Target, a toxin from Streptosporangiaceae: MEVHKAALKHGIAHEDVVHATRGFLIAYPLAHEDEEGPRRELRLGPDRAGNLLETIVLYLDDGRELAIHAMPMRRKYRDLLRGGSRREHV

Starting nanobody, numbered sequentially along its chain: QLQLVESGGGLVQAGGSMRLSCAASGSIRNLNMGWHRQAPGKQRELVAAISNYGTYYDDSVKGRFTISRDNTKNTVYLQMNSLKVEDTAVYYCARLPTAYQPENYWGQGTQVTVSS

Folding the sequences together gives this model.
Amino acid sequence: MEVHKAALKHGIAHEDVVHATRGFLIAYPLAHEDEEGPRRELRLGPDRAGNLLETIVLYLDDGRELAIHAMPMRRKYRDLLRGGSRREHV
Amino acid sequence: QLQLVESGGGLVQAGGSMRLSCAASGSIRNLNMGWHRQAPGKQRELVAAISNYGTYYDDSVKGRFTISRDNTKNTVYLQMNSLKVEDTAVYYCARLPTAYQPENYWGQGTQVTVSS
Repeated sequence: MEVHKAALKHGIAHEDVVHATRGFLIAYPLAHEDEEGPRRELRLGPDRAGNLLETIVLYLDDGRELAIHAMPMRRKYRDLLRGGSRREHV
Repeated sequence: QLQLVESGGGLVQAGGSMRLSCAASGSIRNLNMGWHRQAPGKQRELVAAISNYGTYYDDSVKGRFTISRDNTKNTVYLQMNSLKVEDTAVYYCARLPTAYQPENYWGQGTQVTVSS
């Protein structure tokens, strides 16, 4: 997992972003308004201490995965961990 | 399509131990599996999860609960030690959604009651 410096803006360590994106529990494709942009995916997964992070990963055209966002998981995503479906993210 | 059946729940005294099992009707290899619980009057919460890359535990159960799986038996386990009255809940086995497989699959639940 490559980490863009934009993913570090919220004070999440590089190693924790790698840990959470690699060992994610739940992932959803993000709808994108730009058809020309890379495919985007929301991942929910733990950092090295077991705290849940929300991350956004891009699938680059050369096959690399790039984390562009990481922060402590917001309460609005807890329903996904409870097993609910969220159609607005599709 | 995937069916999950929990077993192993019951009554146990505080400080005791219990192991829950979740039998799947198909392969759990490469699936993200979880245990959730719902206490009376509360929302269902993720307790533990397992993937090919590791495990996750809620802070309320770290050091006391252990999730594991046996891919040859298509079974997920939850070993619960040092049980507290606050652990009293219905425990549900689940297959967690991914971008590739976005549907949730749930078991019927098994009751765990911890008496003081």

All structures and binding effects described here, however plausible, are computed rather than measured.

## Mutant 1: Y53D

The CDR2 substitution Y53D reduces predicted binding relative to the starting design. The tyrosine rests against target R22, whereas the aspartate mutant cannot be placed reliably. An acid might seem a natural partner for arginine, but the broad surface of the ring probably matters more. The starting design remains the running best.

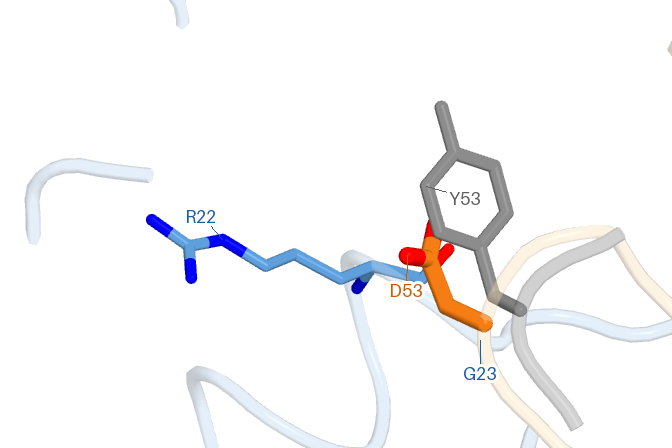
Y53D beside target R22 and G23, with the old side chain in gray, the new one in orange and target residues in blue. Here and below, any dashes link polar atoms that lie close in one sampled model; the description keeps to bonds found in a majority of the models.

## Mutant 2: A99E

With A99E in CDR3, the nanobody is predicted to bind more weakly. The alanine shares a main-chain hydrogen bond with target A27, and the mutant has no dependable bound model. Glutamate may be too long for this site, or may be repelled by nearby target E41.

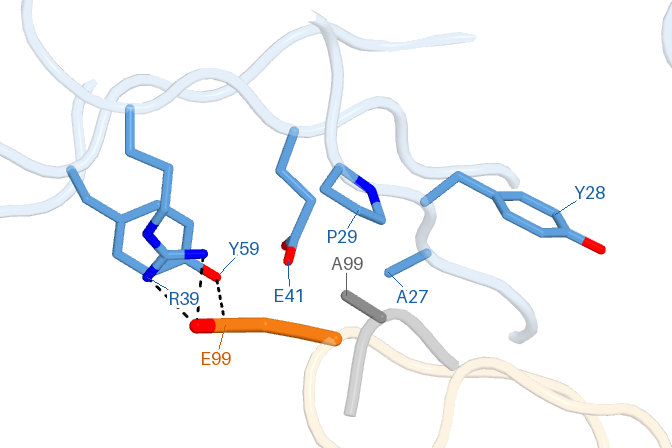
A99E with target A27, P29, R39 and E41.

## Mutant 3: A99F and N104Q

Combining A99F and N104Q in CDR3 greatly reduces predicted binding. Beforehand, binder A99 pairs with the backbone of target A27, while binder N104 only grazes target G83, G84 and S85. The mutant's placement is uncertain. Crowding by the phenyl ring is plausible, but the effects of the substitutions cannot be separated.

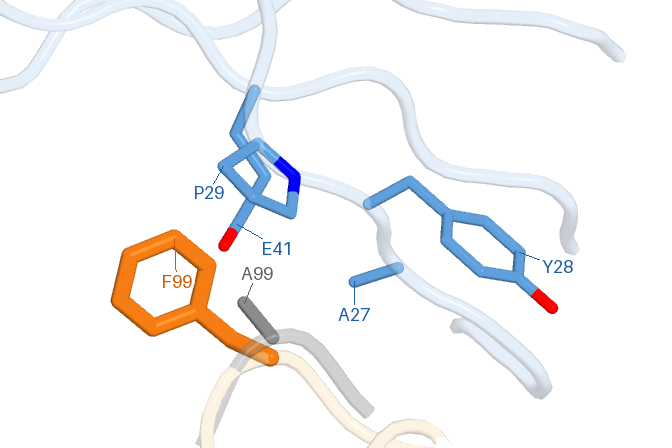
A99F with target A27, Y28, P29 and E41.

## Mutant 4: Y56D

The CDR2 mutant Y56D is predicted to bind far more weakly. The tyrosine covers a nonpolar patch formed by target L25, P46 and L52, and no convincing complex emerges with aspartate. The substitution probably removes hydrophobic packing and brings a charge to a surface that cannot compensate for it.

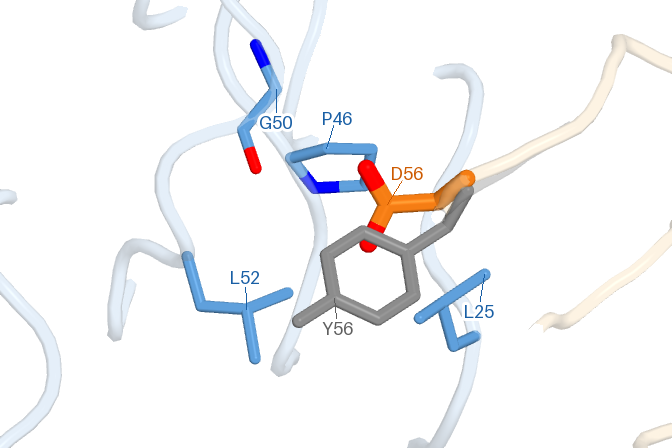
Y56D overlaid on the earlier design's pose, with target L25, P46, G50 and L52.

## Mutant 5: N32D

Predicted binding is sharply reduced by N32D in CDR1. The asparagine hydrogen-bonds to the backbone of target F24 and L25; the mutant's contacts are uncertain. Aspartate has nearly the same shape but is charged and lacks the amide NH2, suggesting that this stretch of backbone prefers a neutral hydrogen-bond donor.

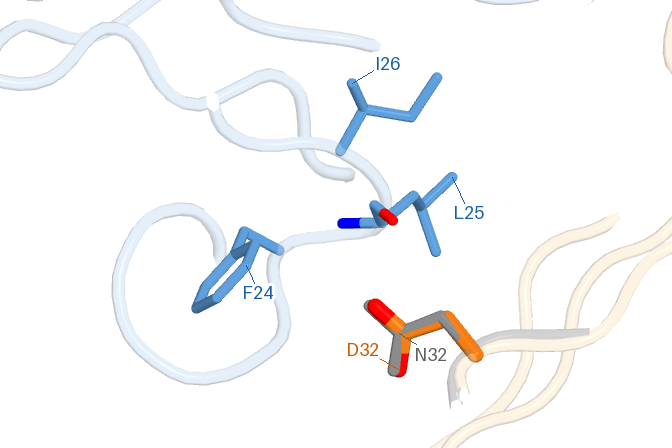
N32D superimposed on the earlier design's pose, with target F24, L25 and I26.

## Mutant 6: T98M

T98M in CDR3 leaves predicted binding essentially unchanged. Threonine lightly brushes target F24 and A27, and methionine keeps only a marginal contact with A27. The longer side chain appears to find no useful surface, and it is not retained.

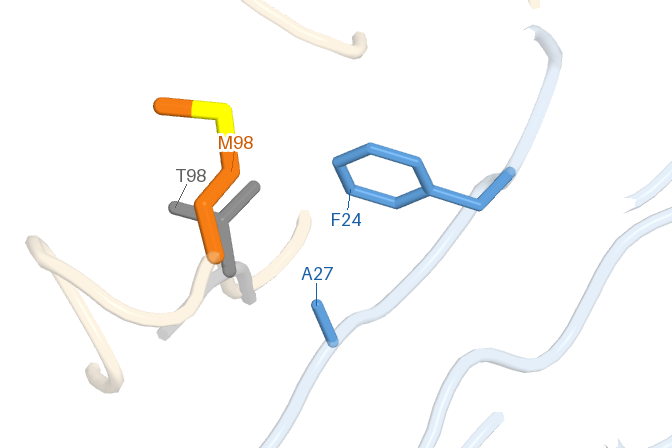
T98M beside target F24 and A27.

## Mutant 7: L96W

Introducing L96W in CDR3 strongly reduces predicted binding. The leucine sits against target L25, while the tryptophan mutant lacks a well-defined binding mode. Both side chains are hydrophobic, so the likelier problem is fitting a large, rigid indole into the leucine's space.

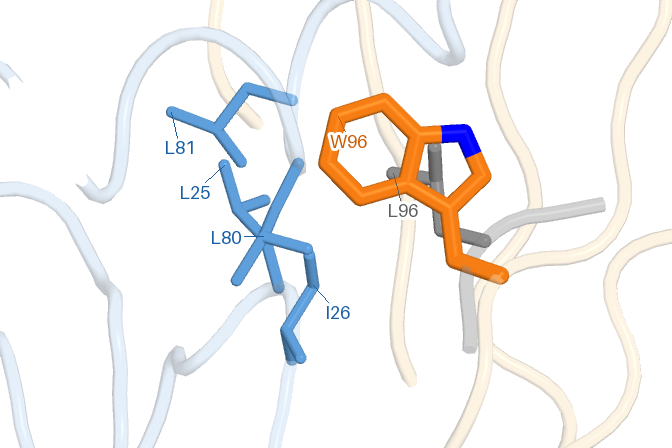
L96W among target L25, I26, L80 and L81.

## Mutant 8: A99S

With A99S, the nanobody is predicted to bind more tightly. Serine preserves the main-chain hydrogen bond to target A27 and adds a hydrogen bond to target E41, while neighboring binder T98 settles against target F24. A small hydroxyl group seems able to engage the carboxylate without disturbing the backbone pairing. This mutant becomes the running best.

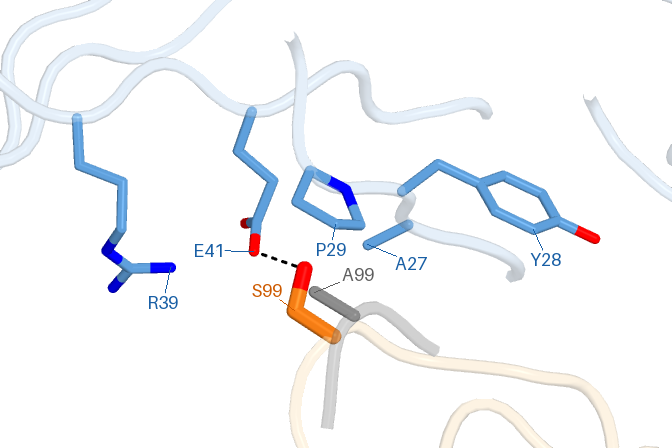
A99S with target A27, P29, R39 and E41.

## Mutant 9: Y56V

On the A99S background, Y56V greatly reduces predicted binding. The tyrosine lies against target L25 and L52, and the valine mutant cannot be positioned with confidence. Hydrophobicity alone appears insufficient, perhaps because a short, branched side chain cannot span the patch as a ring does.

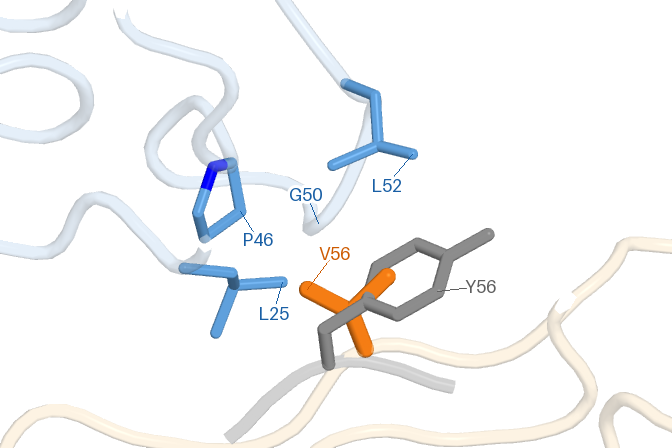
Y56V facing target L25, P46, G50 and L52.

## Mutant 10: S99R and Y100L

The CDR3 mutant carrying S99R and Y100L is predicted to bind more weakly. Arginine forms a salt bridge with target E41 and leans on target Y59, but it approaches the positive charge of target R39 and loses the backbone bond to target A27. At binder position 100, leucine gives up the tyrosine's faint contact with R39. These costs may outweigh the salt bridge, although neither substitution is tested alone.

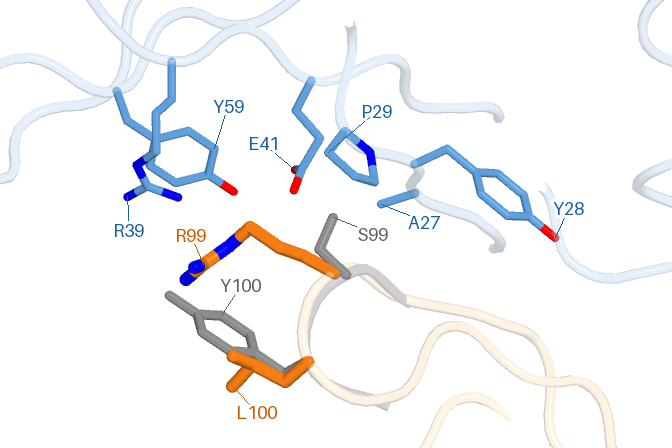
S99R and Y100L with target A27, R39, E41 and Y59.

## Mutant 11: S51T and E103R

Together, S51T in CDR2 and E103R in CDR3 improve predicted binding. Threonine skims target G23 and F24, as serine does, and also just reaches target L25. Binder position 103 has no persistent target contact with either side chain, and binder L46 loses its packing against target L81. The contacts do not explain the gain, and neither substitution can be credited alone. Both join A99S in the running best.

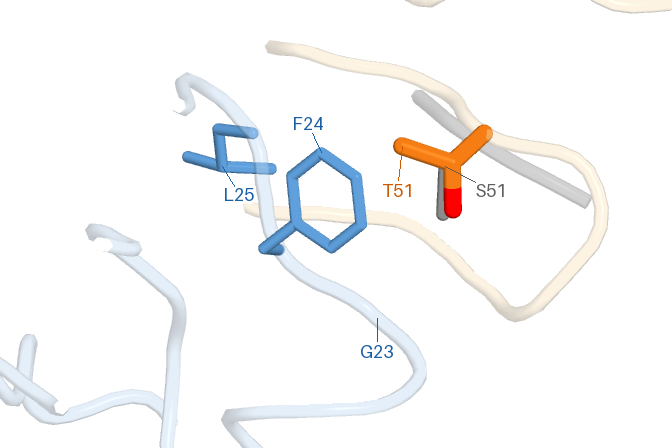
S51T beside target G23, F24 and L25.

## Mutant 12: T98S

Predicted binding is about the same after T98S. Removing the methyl group gives up packing against target F24 and leaves a glancing contact with target A27, while binder P102 comes to rest on target Y28. These changes may offset each other, or both may be minor. The running best keeps threonine.

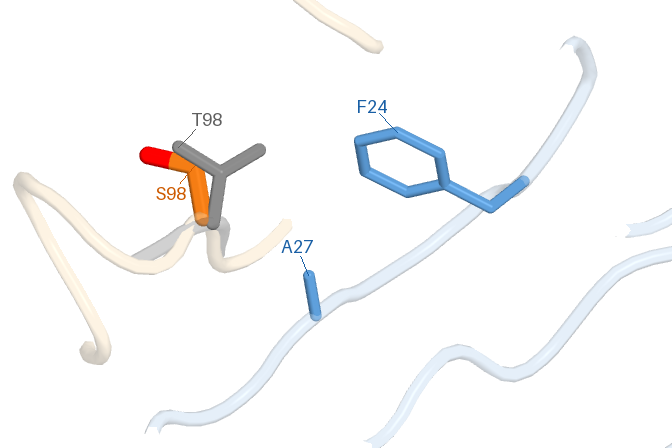
T98S beside target F24 and A27.

## Mutant 13: S99T

S99T has no appreciable effect on predicted binding. Threonine retains the hydrogen bond to target E41. It also contacts target P29 and makes the backbone bond to target A27, which is absent from the current model of the running best. These additions bring no evident benefit, suggesting that either small hydroxyl residue suffices. Serine is carried forward.

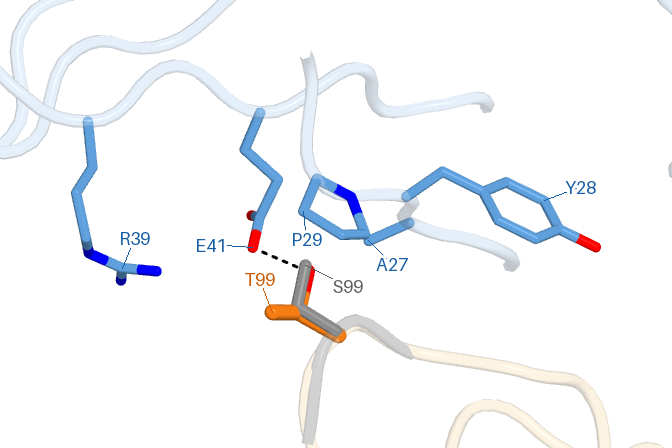
S99T with target A27, P29, R39 and E41.

## Mutant 14: Y56K

The Y56K mutant is predicted to bind much more weakly. The ring that meets target L25 and L52 is gone, and no trustworthy bound arrangement is found. Lysine has ample reach, but its flexible chain and charged tip are probably a poor match for these leucines.

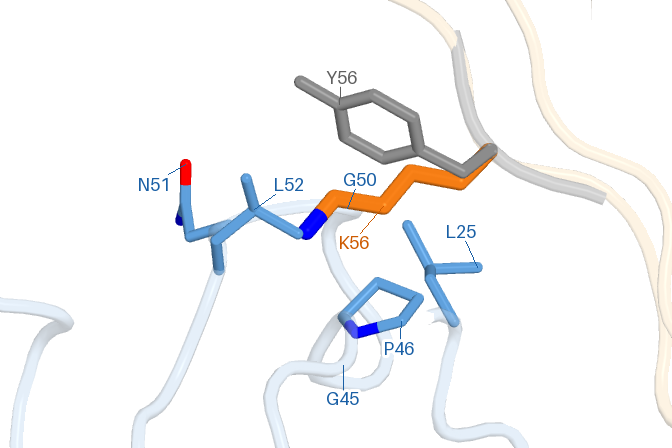
Y56K overlaid on the earlier design's pose, with target L25, P46, G50 and L52.

## Mutant 15: T51N

T51N reduces predicted binding. Threonine makes only light contact with target G23, F24 and L25, whereas asparagine hydrogen-bonds to the backbone of G23 and F24. The contacts alone therefore do not account for the loss. One possibility is that stripping water from the amide costs more than the new bonds return.

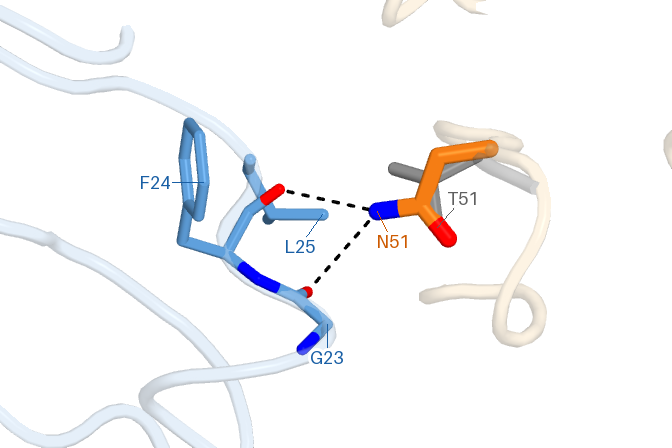
T51N beside target G23, F24 and L25.

## Mutant 16: N32S

With N32S, predicted binding is greatly reduced. Serine hardly reaches target F24 and L25, and the asparagine's hydrogen bonds to their backbone disappear. Binder T98 and W106 also lose packing against target F24 and R82, respectively, although binder L46 regains contact with target L81. A shorter polar side chain apparently cannot stand in for the amide.

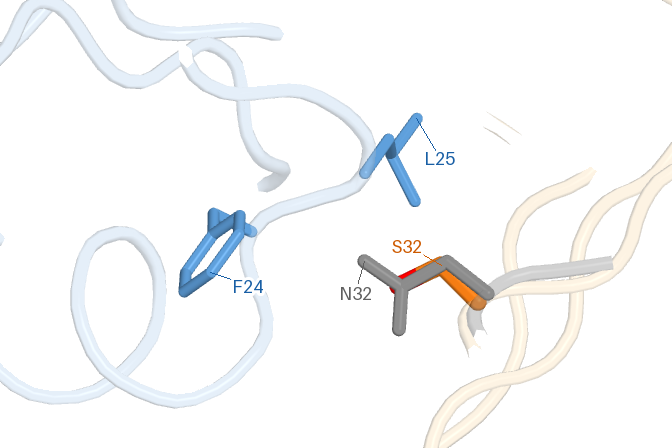
N32S next to target F24 and L25.

## Mutant 17: Y56F

Y56F leaves predicted binding effectively unchanged. Phenylalanine covers target L25 and L52 as tyrosine does, although binder W106 loses its packing against target R82. Set beside the aspartate, valine and lysine mutants, this suggests that the aromatic ring matters and the hydroxyl is dispensable. Tyrosine stays in the running best.

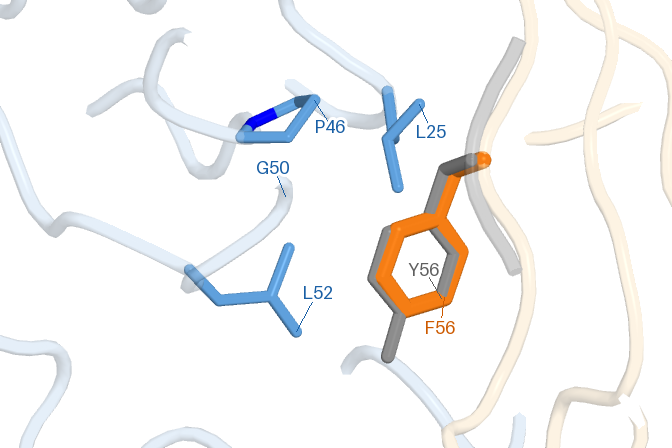
Y56F facing target L25, P46, G50 and L52.

## Mutant 18: N32A

The nanobody is predicted to bind more weakly with N32A. Alanine trades the hydrogen bonds to the backbone of target F24 and L25 for nonpolar contact with L25. Elsewhere, binder P102 gains packing against target Y28, and binder T98 loses it against target F24. The penalty is smaller than with aspartate or serine, perhaps because a methyl group leaves no polar atom unsatisfied.

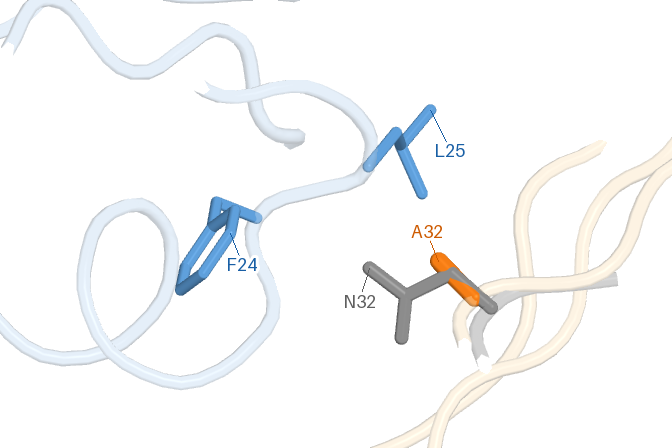
N32A next to target F24 and L25.

## Mutant 19: N104F

Predicted binding is improved by N104F in CDR3. The asparagine's hydrogen bond to the backbone of target G83 gives way to ring packing against target L80, L81 and G83. Binder S99 and P102 gain packing against target E41 and Y28, respectively, while binder T98 loses it against target F24. Covering the leucines at the end of the target helix probably contributes more than the lost bond. The substitution is kept.

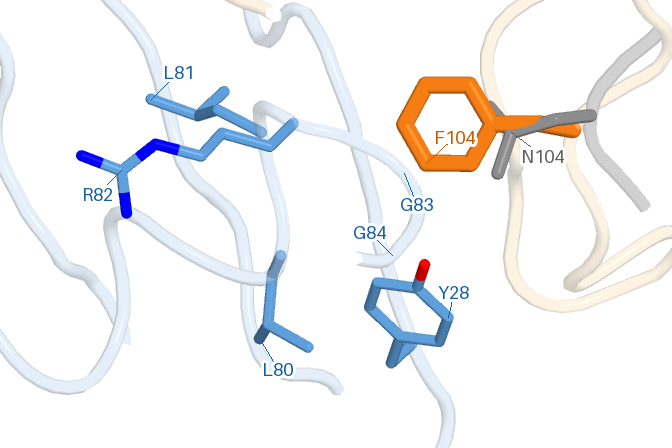
N104F with target Y28, L80, L81 and G83.

## Final design and target preferences

The overall best design carries S51T, A99S, E103R and N104F. It is predicted to bind far more tightly than the starting nanobody, and its interface is modelled with confidence.

Final sequence: QLQLVESGGGLVQAGGSMRLSCAASGSIRNLNMGWHRQAPGKQRELVAAITNYGTYYDDSVKGRFTISRDNTKNTVYLQMNSLKVEDTAVYYCARLPTSYQPRFYWGQGTQVTVSS

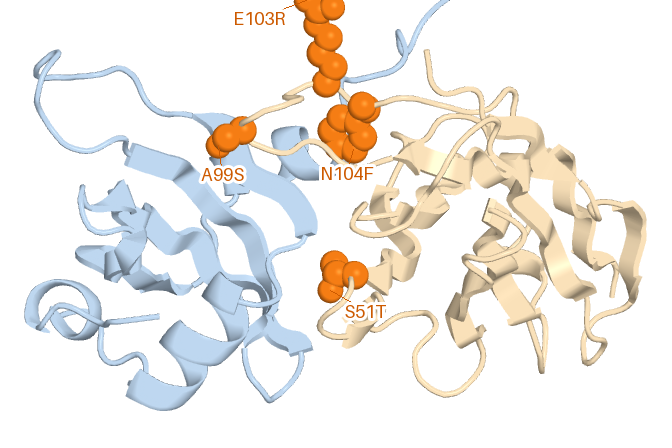
The whole final complex, with the target in pale blue, the binder in pale orange and side chains that differ from the start as orange spheres.

The predictions favor a binder that hydrogen-bonds to the target backbone between F24 and A27 and covers the nonpolar surface nearby. On the binder, this means asparagine at position 32, main-chain pairing through P97 and position 99, and serine or threonine at 99 to reach target E41. Packing is best served by tyrosine or phenylalanine at 56 over target L25 and L52, leucine at 96 beside target L25, tyrosine at 53 against target R22, and phenylalanine at 104 over target L80 and L81. Framework residues H36, Q43 and W106 meet the target segment from L81 to G83, but their preferences are untested. Binder position 98 tolerates methionine or serine, and T51 and R103 are supported as a pair.

The predictions disfavor charged or short side chains at binder position 56, aspartate at 53, tryptophan at 96, asparagine at 51, loss of the amide at 32 and, probably, long or bulky residues at 99. An added hydrogen bond or salt bridge does not by itself improve predicted binding; the side chain must apparently also suit the space and charge around it.